User: I have a nanobody designed against a bacterial protein containing an AMP-activated protein kinase glycogen-binding domain.

Target sequence: MATHNAGKKKVVFSCKANPGDEVFIAGSFNDWEPAAIPLVDEKGDGNFQKTLFLPKGRHEYKFVINGVWSLDTSCPEWTSNGMGSLNSVIDVQ

Starting nanobody: QVQLQESGGGLVQAGGSLRLSCAASGSISGNAMWTWYRQAPGKQREWVATMGPNGKIKYASSVEGRFTLSRDNAKNTVYLQMNSLKPEDTAVYYCNLAEGYREYWGQGTQVTVSS

Predicted complex (target, then binder):
């Protein structure tokens, strides 16, 4: 079986939104599929989280909240996506 | 709930300067990211400059050294000081505010740089 988890690191993504919202993360790691990776608000207080295992290196992402793409405004790094918007950037160590 | 209003655009000769303002109405809380974009007729919208949540500022290479982004927290306003303007800077300039899980756009302000 392939060792596709080798070299991957645990990364926790958090997004503050309203209780009851549908929140996803999309990025370079999932071909920007907008509804494939949901975040969960376990406490019902609007704090949505998801743990991913990502390879070391640079990844770009956005949140998708009720179908609307949003930057992670808590992320200190961003880049132009060449399409008139920005992506959040994480560099997994 | 937040509305953005750009101002300060106009006609200016090449080599001149303009200062754009983007004022936010309503309450702004938490981390905020302020961005200027521009779009010339028939072209794709282009990123110009962003002030990130920690106050870090990044510029597009085409404007770095000529444009300066600054903020007046008391007025909920960001400014784009544009110096050494070139005809290639001609565009409608749009302000964008990302705050929490929302993004807001202004209506745009026209900048025209004559040769």
């Amino acid at each position: 079986m392939a060792t596709h988890n080798a070299g991957k690191k645990k990364v926790v993504f958090s997004c503050k939104a309203n209780p009851g919202d549908e929140v996803f993360i999309a990025g370079s790691f999932n071909d920007w599929e907008p509804a494939a990776i949901p975040l969960v608000d376990e406490k019902g207080d609007g704090n949505f989280q998801k743990t991913l295992f990502l390879p070391k290196g640079r990844h770009e992402y956005k949140f998708v909240i009720n179908g609307v793409w949003s930057l992670d405004t808590s992320c200190p790094e961003w880049t132009s996506n060449g399409m008139g918007s920005l992506n959040s950037v994480i560099d997994v160590q | 709930q937040v509305q953005l209003q750009e101002s300060g655009g106009g006609l200016v000769q090449a080599g001149g300067s303009l200062r754009l303002s983007c004022a936010a109405s309503g309450s702004i809380s938490g981390n905020a990211m302020w961005t200027w974009y521009r779009q010339a007729p028939g072209k794709q919208r282009e990123w110009v400059a962003t002030m990130g949540p920690n106050g870090k500022i990044k510029y597009a290479s085409s404007v770095e050294g000529r444009f300066t982004l600054s903020r007046d927290n008391a007025k909920n306003t960001v400014y784009l000081q544009m110096n050494s303007l070139k005809p290639e800077d001609t565009a409608v300039y749009y302000c964008n505010l990302a705050e929490g899980y929302r993004e807001y756009w202004g209506q745009g302000t026209q900048v025209t740089v004559s040769s």

How does it sit?

Expert: Numbering runs sequentially along each chain, not by an antibody scheme. The structures and effects on binding are a model's predictions, presumably reasonable but not measured.

The nanobody's M33, in CDR1, lies against target L71, T73 and W78. In CDR2, T50 meets target W78 and L86, while K56 and K58 rest on W78 and form salt bridges with target E77. In CDR3, the G100 backbone hydrogen-bonds to target T73, and Y101 contacts target K16, A17, N18 and I65. Framework residues Y37, R45 and W47 cover the target's S80, G84, S85 and L86.

User: What does T50Y+P53N do to the nanobody?

Expert: This mutant is computed to be strongly unfavorable. T50 fits against target W78 and L86, and P53, also in CDR2, grazes target T73, C75 and P76. With both replaced, no reliable pose emerges. Tyrosine may be too bulky, though its effect cannot be separated from the asparagine's.

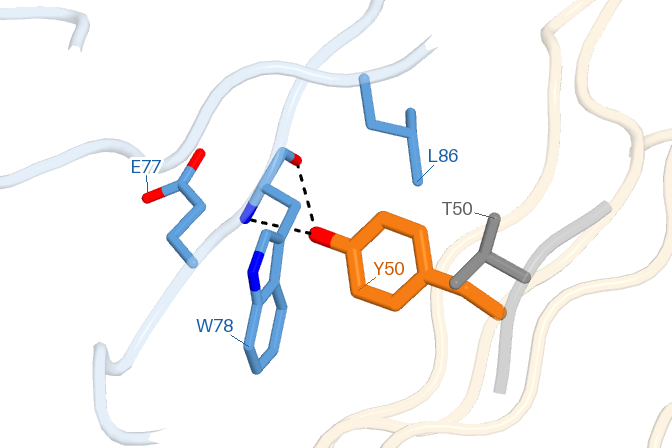
T50Y beside target E77, W78 and L86, with the old side chain gray, the new one orange and target residues blue. In every panel, a dashed line is a polar contact in that particular model; the discussion ignores those that don't recur across predictions.

User: What about P53V+Y101I?

Expert: The pair is computed to be unfavorable. V53 settles against target T73. I101 keeps target A17 and I65, but gives up the tyrosine's contact with K16 and its hydrogen bond to N18. Losing the ring's reach and hydroxyl plausibly outweighs the valine's contribution.

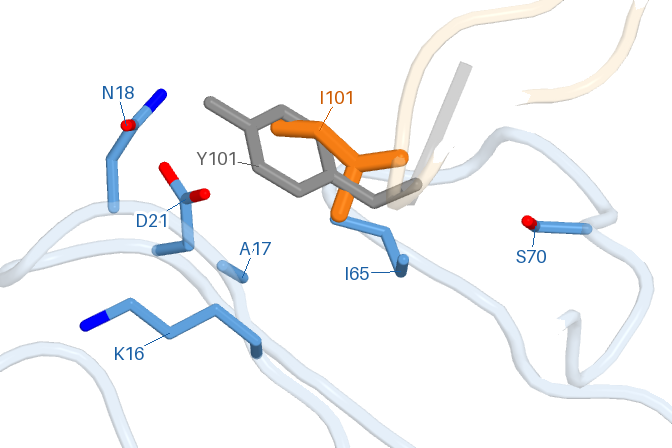
Y101I with target K16, A17, N18, D21, I65 and S70.

User: And M33T alone?

Expert: It is computed to be very unfavorable. Methionine spans target L71, T73 and W78, whereas the threonine mutant has no dependable pose. A short, partly polar side chain probably cannot cover this largely hydrophobic patch.

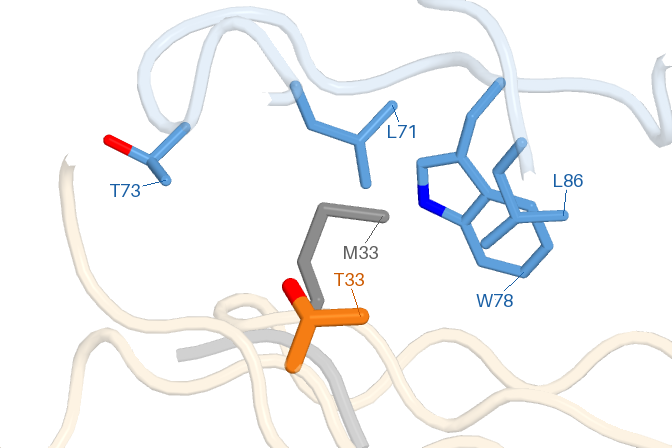
M33T with target L71, T73, W78 and L86.

User: How does G100P+Y101K fare?

Expert: Together they are computed to be highly unfavorable. The model cannot place the nanobody with confidence. Proline restricts a backbone that hydrogen-bonds to target T73, and lysine puts a charge where the ring lies against target K16, A17 and I65. Either could be responsible.

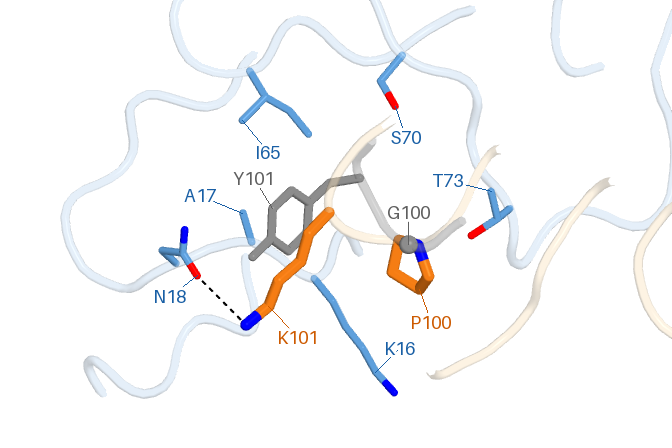
G100P+Y101K with target K16, A17, N18, I65, S70 and T73.

User: What happens with N54D+E99Q?

Expert: This mutant is computed to be favorable and becomes the running best. Position 54 in CDR2 only brushes target P76, and position 99 in CDR3 only brushes target T73, before and after, so their contacts don't explain the gain.

The changes lie elsewhere. Framework Q44 gains a hydrogen bond to the target's M83 backbone, and Y101 shifts from target A17 toward C15 and F63. Meanwhile, M33's packing and G100's hydrogen bond with target T73 are lost.

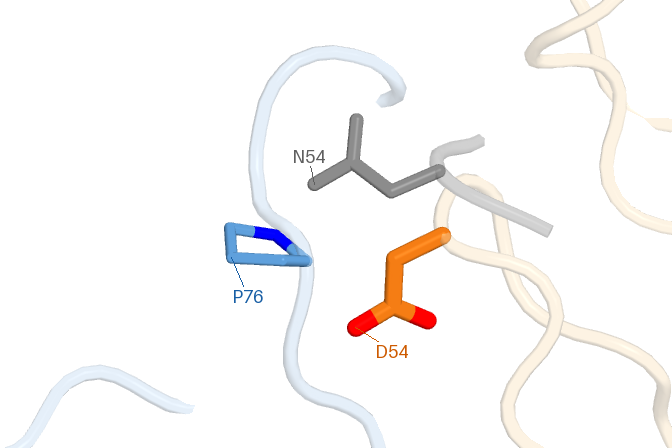
N54D beside target P76.

User: On that background, what about M33W+Y101Q?

Expert: The combination is computed to be strongly unfavorable. In the running best, M33 touches target L71 and W78, while Y101 lies against target C15, K16, F63 and D72 and bonds through its backbone to S70 and T73. The mutant has no trustworthy pose. Tryptophan may be oversized, glutamine may cover too little, or both.

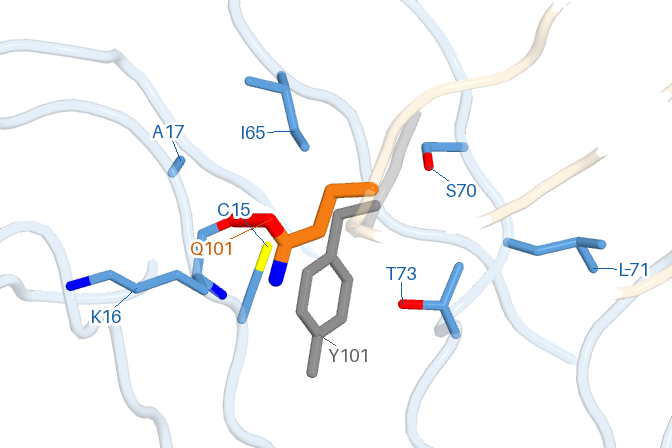
Y101Q with target C15, K16, A17, I65, S70, L71 and T73.

User: What does G100N do?

Expert: This replacement is computed to be favorable, and it joins N54D+E99Q in the running best. The glycine only skims target K16 and T73, but asparagine restores the backbone hydrogen bond to T73. Because that bond comes from the main chain, the benefit may lie in steadying CDR3 with a less flexible residue.

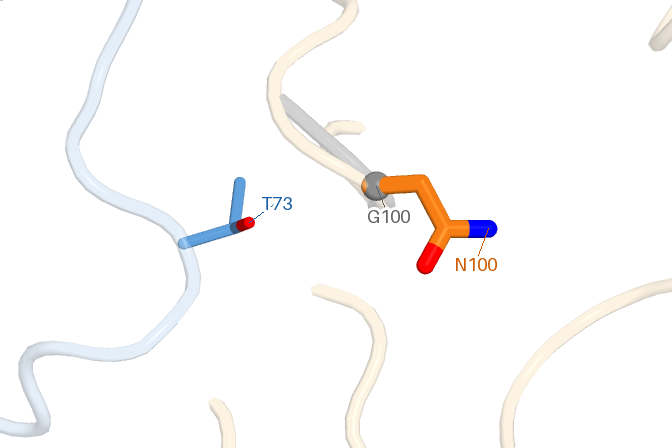
G100N beside target T73.

User: And Y101L?

Expert: Leucine is computed to be unfavorable. It keeps target C15 and the backbone bond to S70, and adds packing on I65 and S70, but loses K16, F63, D72 and the bond to T73. Although M33 regains target T73, N100 loses its bond there, and the nanobody's E103 loses a salt bridge to target K62. Hydrophobicity alone seems insufficient, and the broad ring may help position the whole loop.

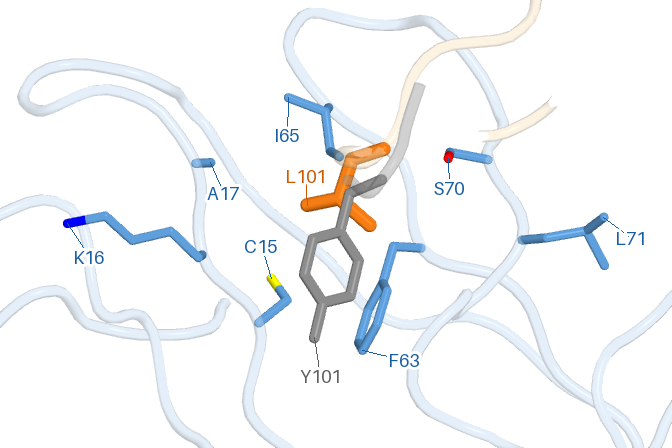
Y101L with target C15, K16, A17, F63, I65, S70 and L71.

User: What about R102K, next along CDR3?

Expert: It is computed to be about neutral, so the running best keeps arginine. R102 lightly touches target N18, D21, I65 and S70, and lysine touches only S70, just as lightly. Exchanging positive residues with so little contact presumably costs little.

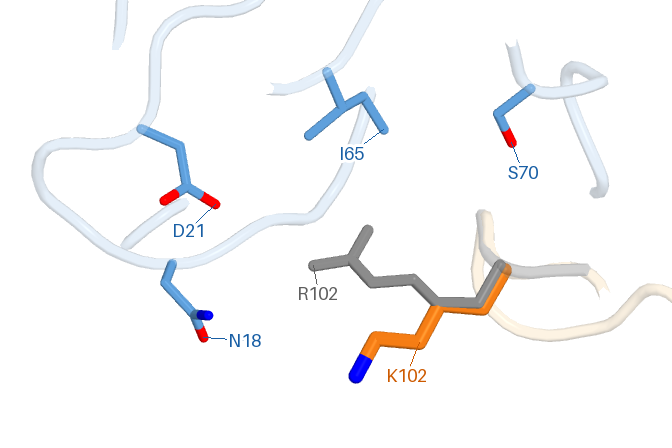
R102K with target N18, D21, I65 and S70.

User: How does K56I+A98P turn out?

Expert: That mutant is computed to be very unfavorable. K56 lies along target W78, which isoleucine scarcely reaches. In CDR3, P98 presses on target L71 where alanine only grazes it, and the nanobody's N31 gains packing and a hydrogen bond at target T73. These additions evidently don't compensate. The cost could come from losing the long lysine or from proline constraining the loop.

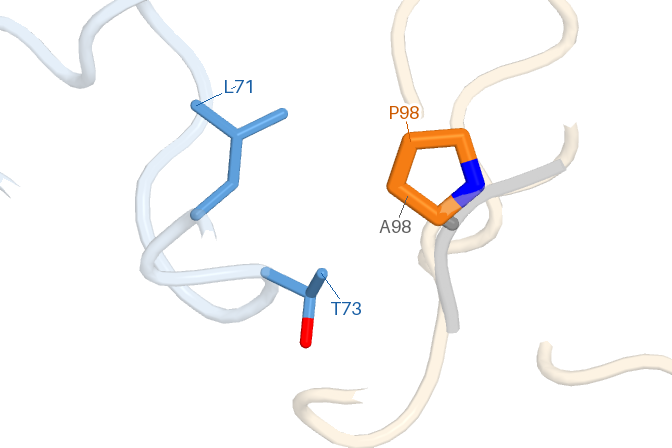
A98P with target L71 and T73.

User: And G52S, in CDR2?

Expert: Its effect is computed to be essentially neutral, and it is not carried forward. Serine hydrogen-bonds to target W78, which glycine hardly meets. Framework W47 also gains target W78, and R45 adds a backbone bond to target G84. However, K58 loses its bond to the W78 backbone, while T50 and P53 come away from target L86 and P76, respectively. The gains and losses appear to cancel.

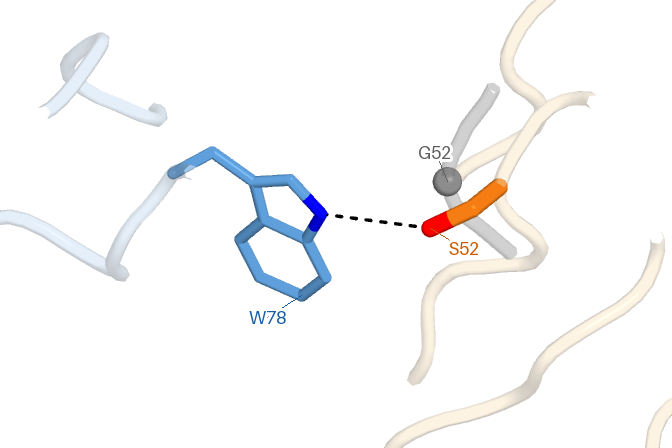
G52S beside target W78.

User: What does T50I do?

Expert: Isoleucine is computed to be strongly unfavorable. It keeps target W78 but loses L86. The nanobody's Y37, W47 and P53 also part from target G84, S80 and P76, respectively, although CDR3 gains contacts at target S70 and L71. Replacing threonine's hydroxyl with a larger hydrocarbon group seems to shift how the nanobody sits.

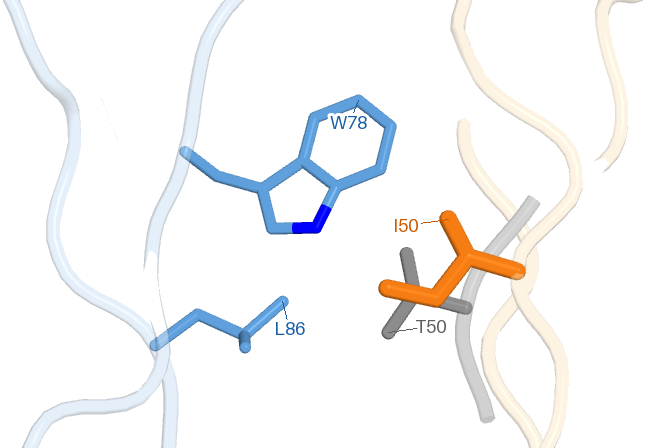
T50I with target W78 and L86.

User: And T50L?

Expert: Leucine, too, is computed to be highly unfavorable. Threonine's fit against target W78 and L86 gives way to an uncertain pose. Every replacement tried here is larger than threonine, which suggests limited room, though its hydroxyl may also matter.

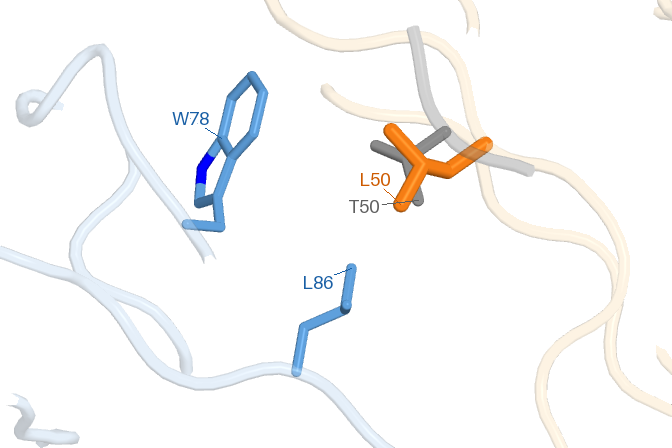
T50L with target W78 and L86.

User: What about A98H+Y101F?

Expert: This pair is computed to be unfavorable. F101 preserves the tyrosine's packing and backbone bonds, and H98 makes fuller contact with target L71 than alanine does. Yet N100's bond to target T73 and E103's salt bridge to target K62 disappear. Histidine may displace the loop, but the missing tyrosine hydroxyl cannot be ruled out.

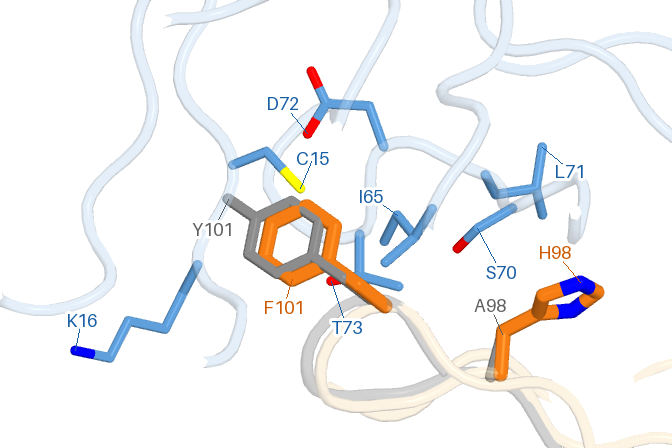
A98H+Y101F with target C15, K16, I65, S70, L71, D72 and T73.

User: How does M33F+P53L fare?

Expert: The mutant is computed to be favorable, and both replacements enter the running best. F33 keeps target L71 and W78 and adds T73. L53 keeps target P76 but gives up the proline's contact with W78, and K56 recovers its salt bridge to target E77. A flat hydrophobic ring plausibly suits the patch under position 33, though neither replacement is tested alone.

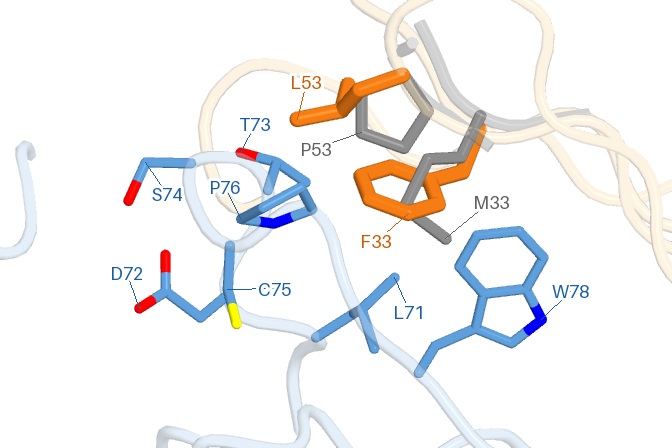
M33F+P53L with target L71, D72, T73, S74, C75, P76 and W78.

User: From there, what does L53H+Y101P do?

Expert: It is computed to be very unfavorable. H53 trades packing on target P76 for a hydrogen bond to the T73 backbone. P101 touches target A17 and I65 but loses the tyrosine's packing and backbone bonds, consistent with proline lacking both an aromatic ring and a backbone NH. N100 exchanges its main-chain bond for side-chain bonds to target S70, L71 and T73, and E103 loses target K62. The new hydrogen bonds apparently cannot offset the rearranged loop.

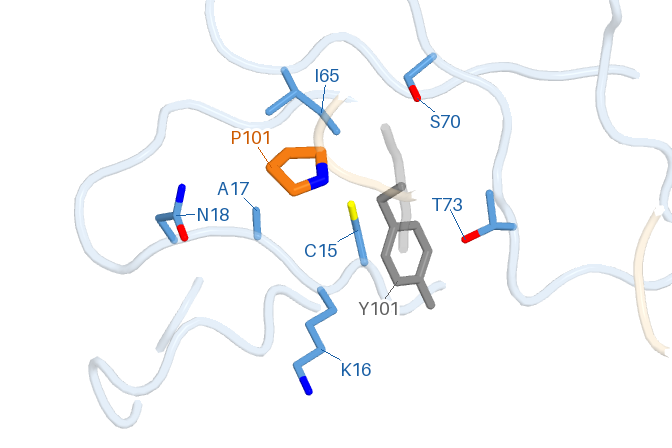
Y101P with target C15, K16, A17, N18, I65, S70 and T73.

User: And F33D?

Expert: Aspartate is computed to be strongly unfavorable. Phenylalanine covers target L71, T73 and W78, while the mutant finds no convincing pose. A short, charged side chain would probably leave that surface uncovered and be costly to bury.

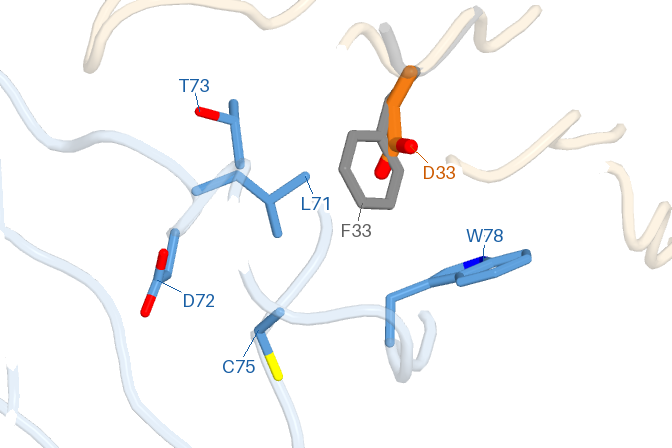
F33D, overlaid on the earlier design's pose, with target L71, D72, T73, C75 and W78.

User: What about K58W?

Expert: This replacement is computed to be highly unfavorable. K58 pairs with target E77, lies along W78 and hydrogen-bonds to its backbone. With tryptophan, the placement becomes unreliable. The likely reason is that a bulky, neutral ring cannot reproduce lysine's slender chain and charged tip.

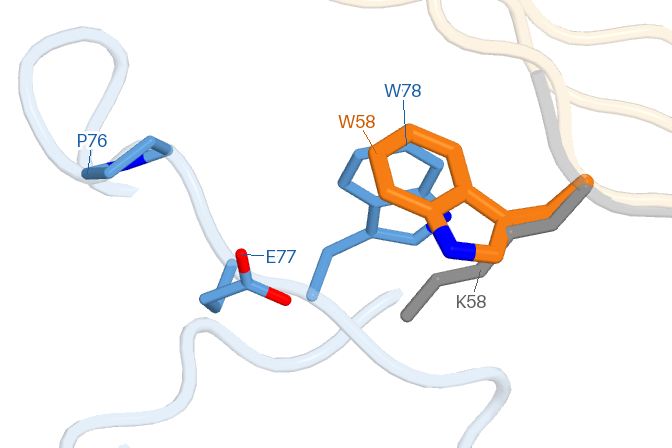
K58W, overlaid on the earlier design's pose, with target P76, E77 and W78.

User: What happens with N100V+Y101R?

Expert: Together they are computed to be very unfavorable. V100 loses the backbone bond to target T73, only skimming it and K16. R101 reaches target A17 and N18 but abandons the tyrosine's packing and backbone bonds, and E103's salt bridge to target K62 goes too. CDR3 seems to lose its seating, through either replacement or both.

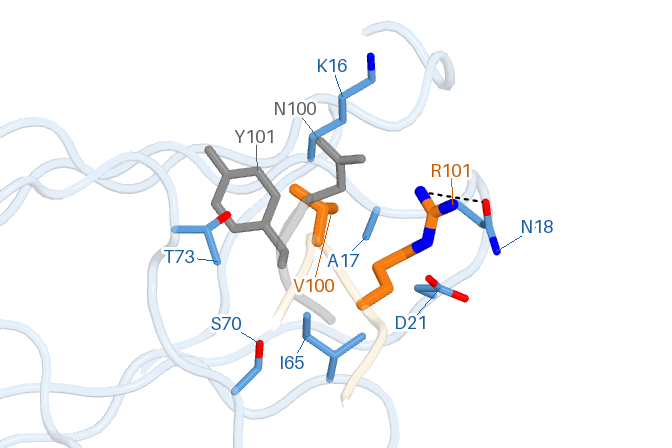
N100V+Y101R with target K16, A17, N18, D21, I65, S70 and T73.

User: Which design is best overall?

Expert: The one carrying M33F+P53L+N54D+E99Q+G100N. It is computed to be far more favorable than the start, with a confidently predicted interface.

Final sequence: QVQLQESGGGLVQAGGSLRLSCAASGSISGNAFWTWYRQAPGKQREWVATMGLDGKIKYASSVEGRFTLSRDNAKNTVYLQMNSLKPEDTAVYYCNLAQNYREYWGQGTQVTVSS

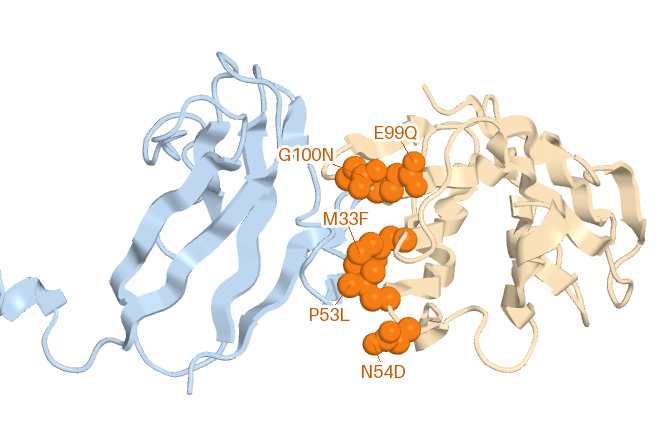
The final complex, with the target pale blue, the nanobody pale orange and side chains that differ from the start as orange spheres.

User: What does this target want from a binder?

Expert: The predictions favor a sizable hydrophobic residue at nanobody position 33, methionine or phenylalanine, over target L71, T73 and W78. They favor compact T50 against target W78 and L86, and lysines at 56 and 58 that lie along W78 and pair with E77. Leucine at 53, supported only alongside F33, covers target P76, while framework Y37, R45 and W47 hold the target's S80 to L86 stretch.

In CDR3, they favor N100 and Y101, with backbone bonds to target S70 and T73 and the ring against C15, K16, F63 and D72. In the final model, R102 and E103 add salt bridges to target D21 and K62, respectively. D54 and Q99 are favored as a pair, for unclear reasons.

The predictions argue against short polar residues at 33, larger ones at 50, tryptophan at 58 and giving up the ring at 101. Proline at 98, 100 or 101 also looks risky, though it appears only in paired replacements. A new contact is not expected to help much if it displaces these existing ones.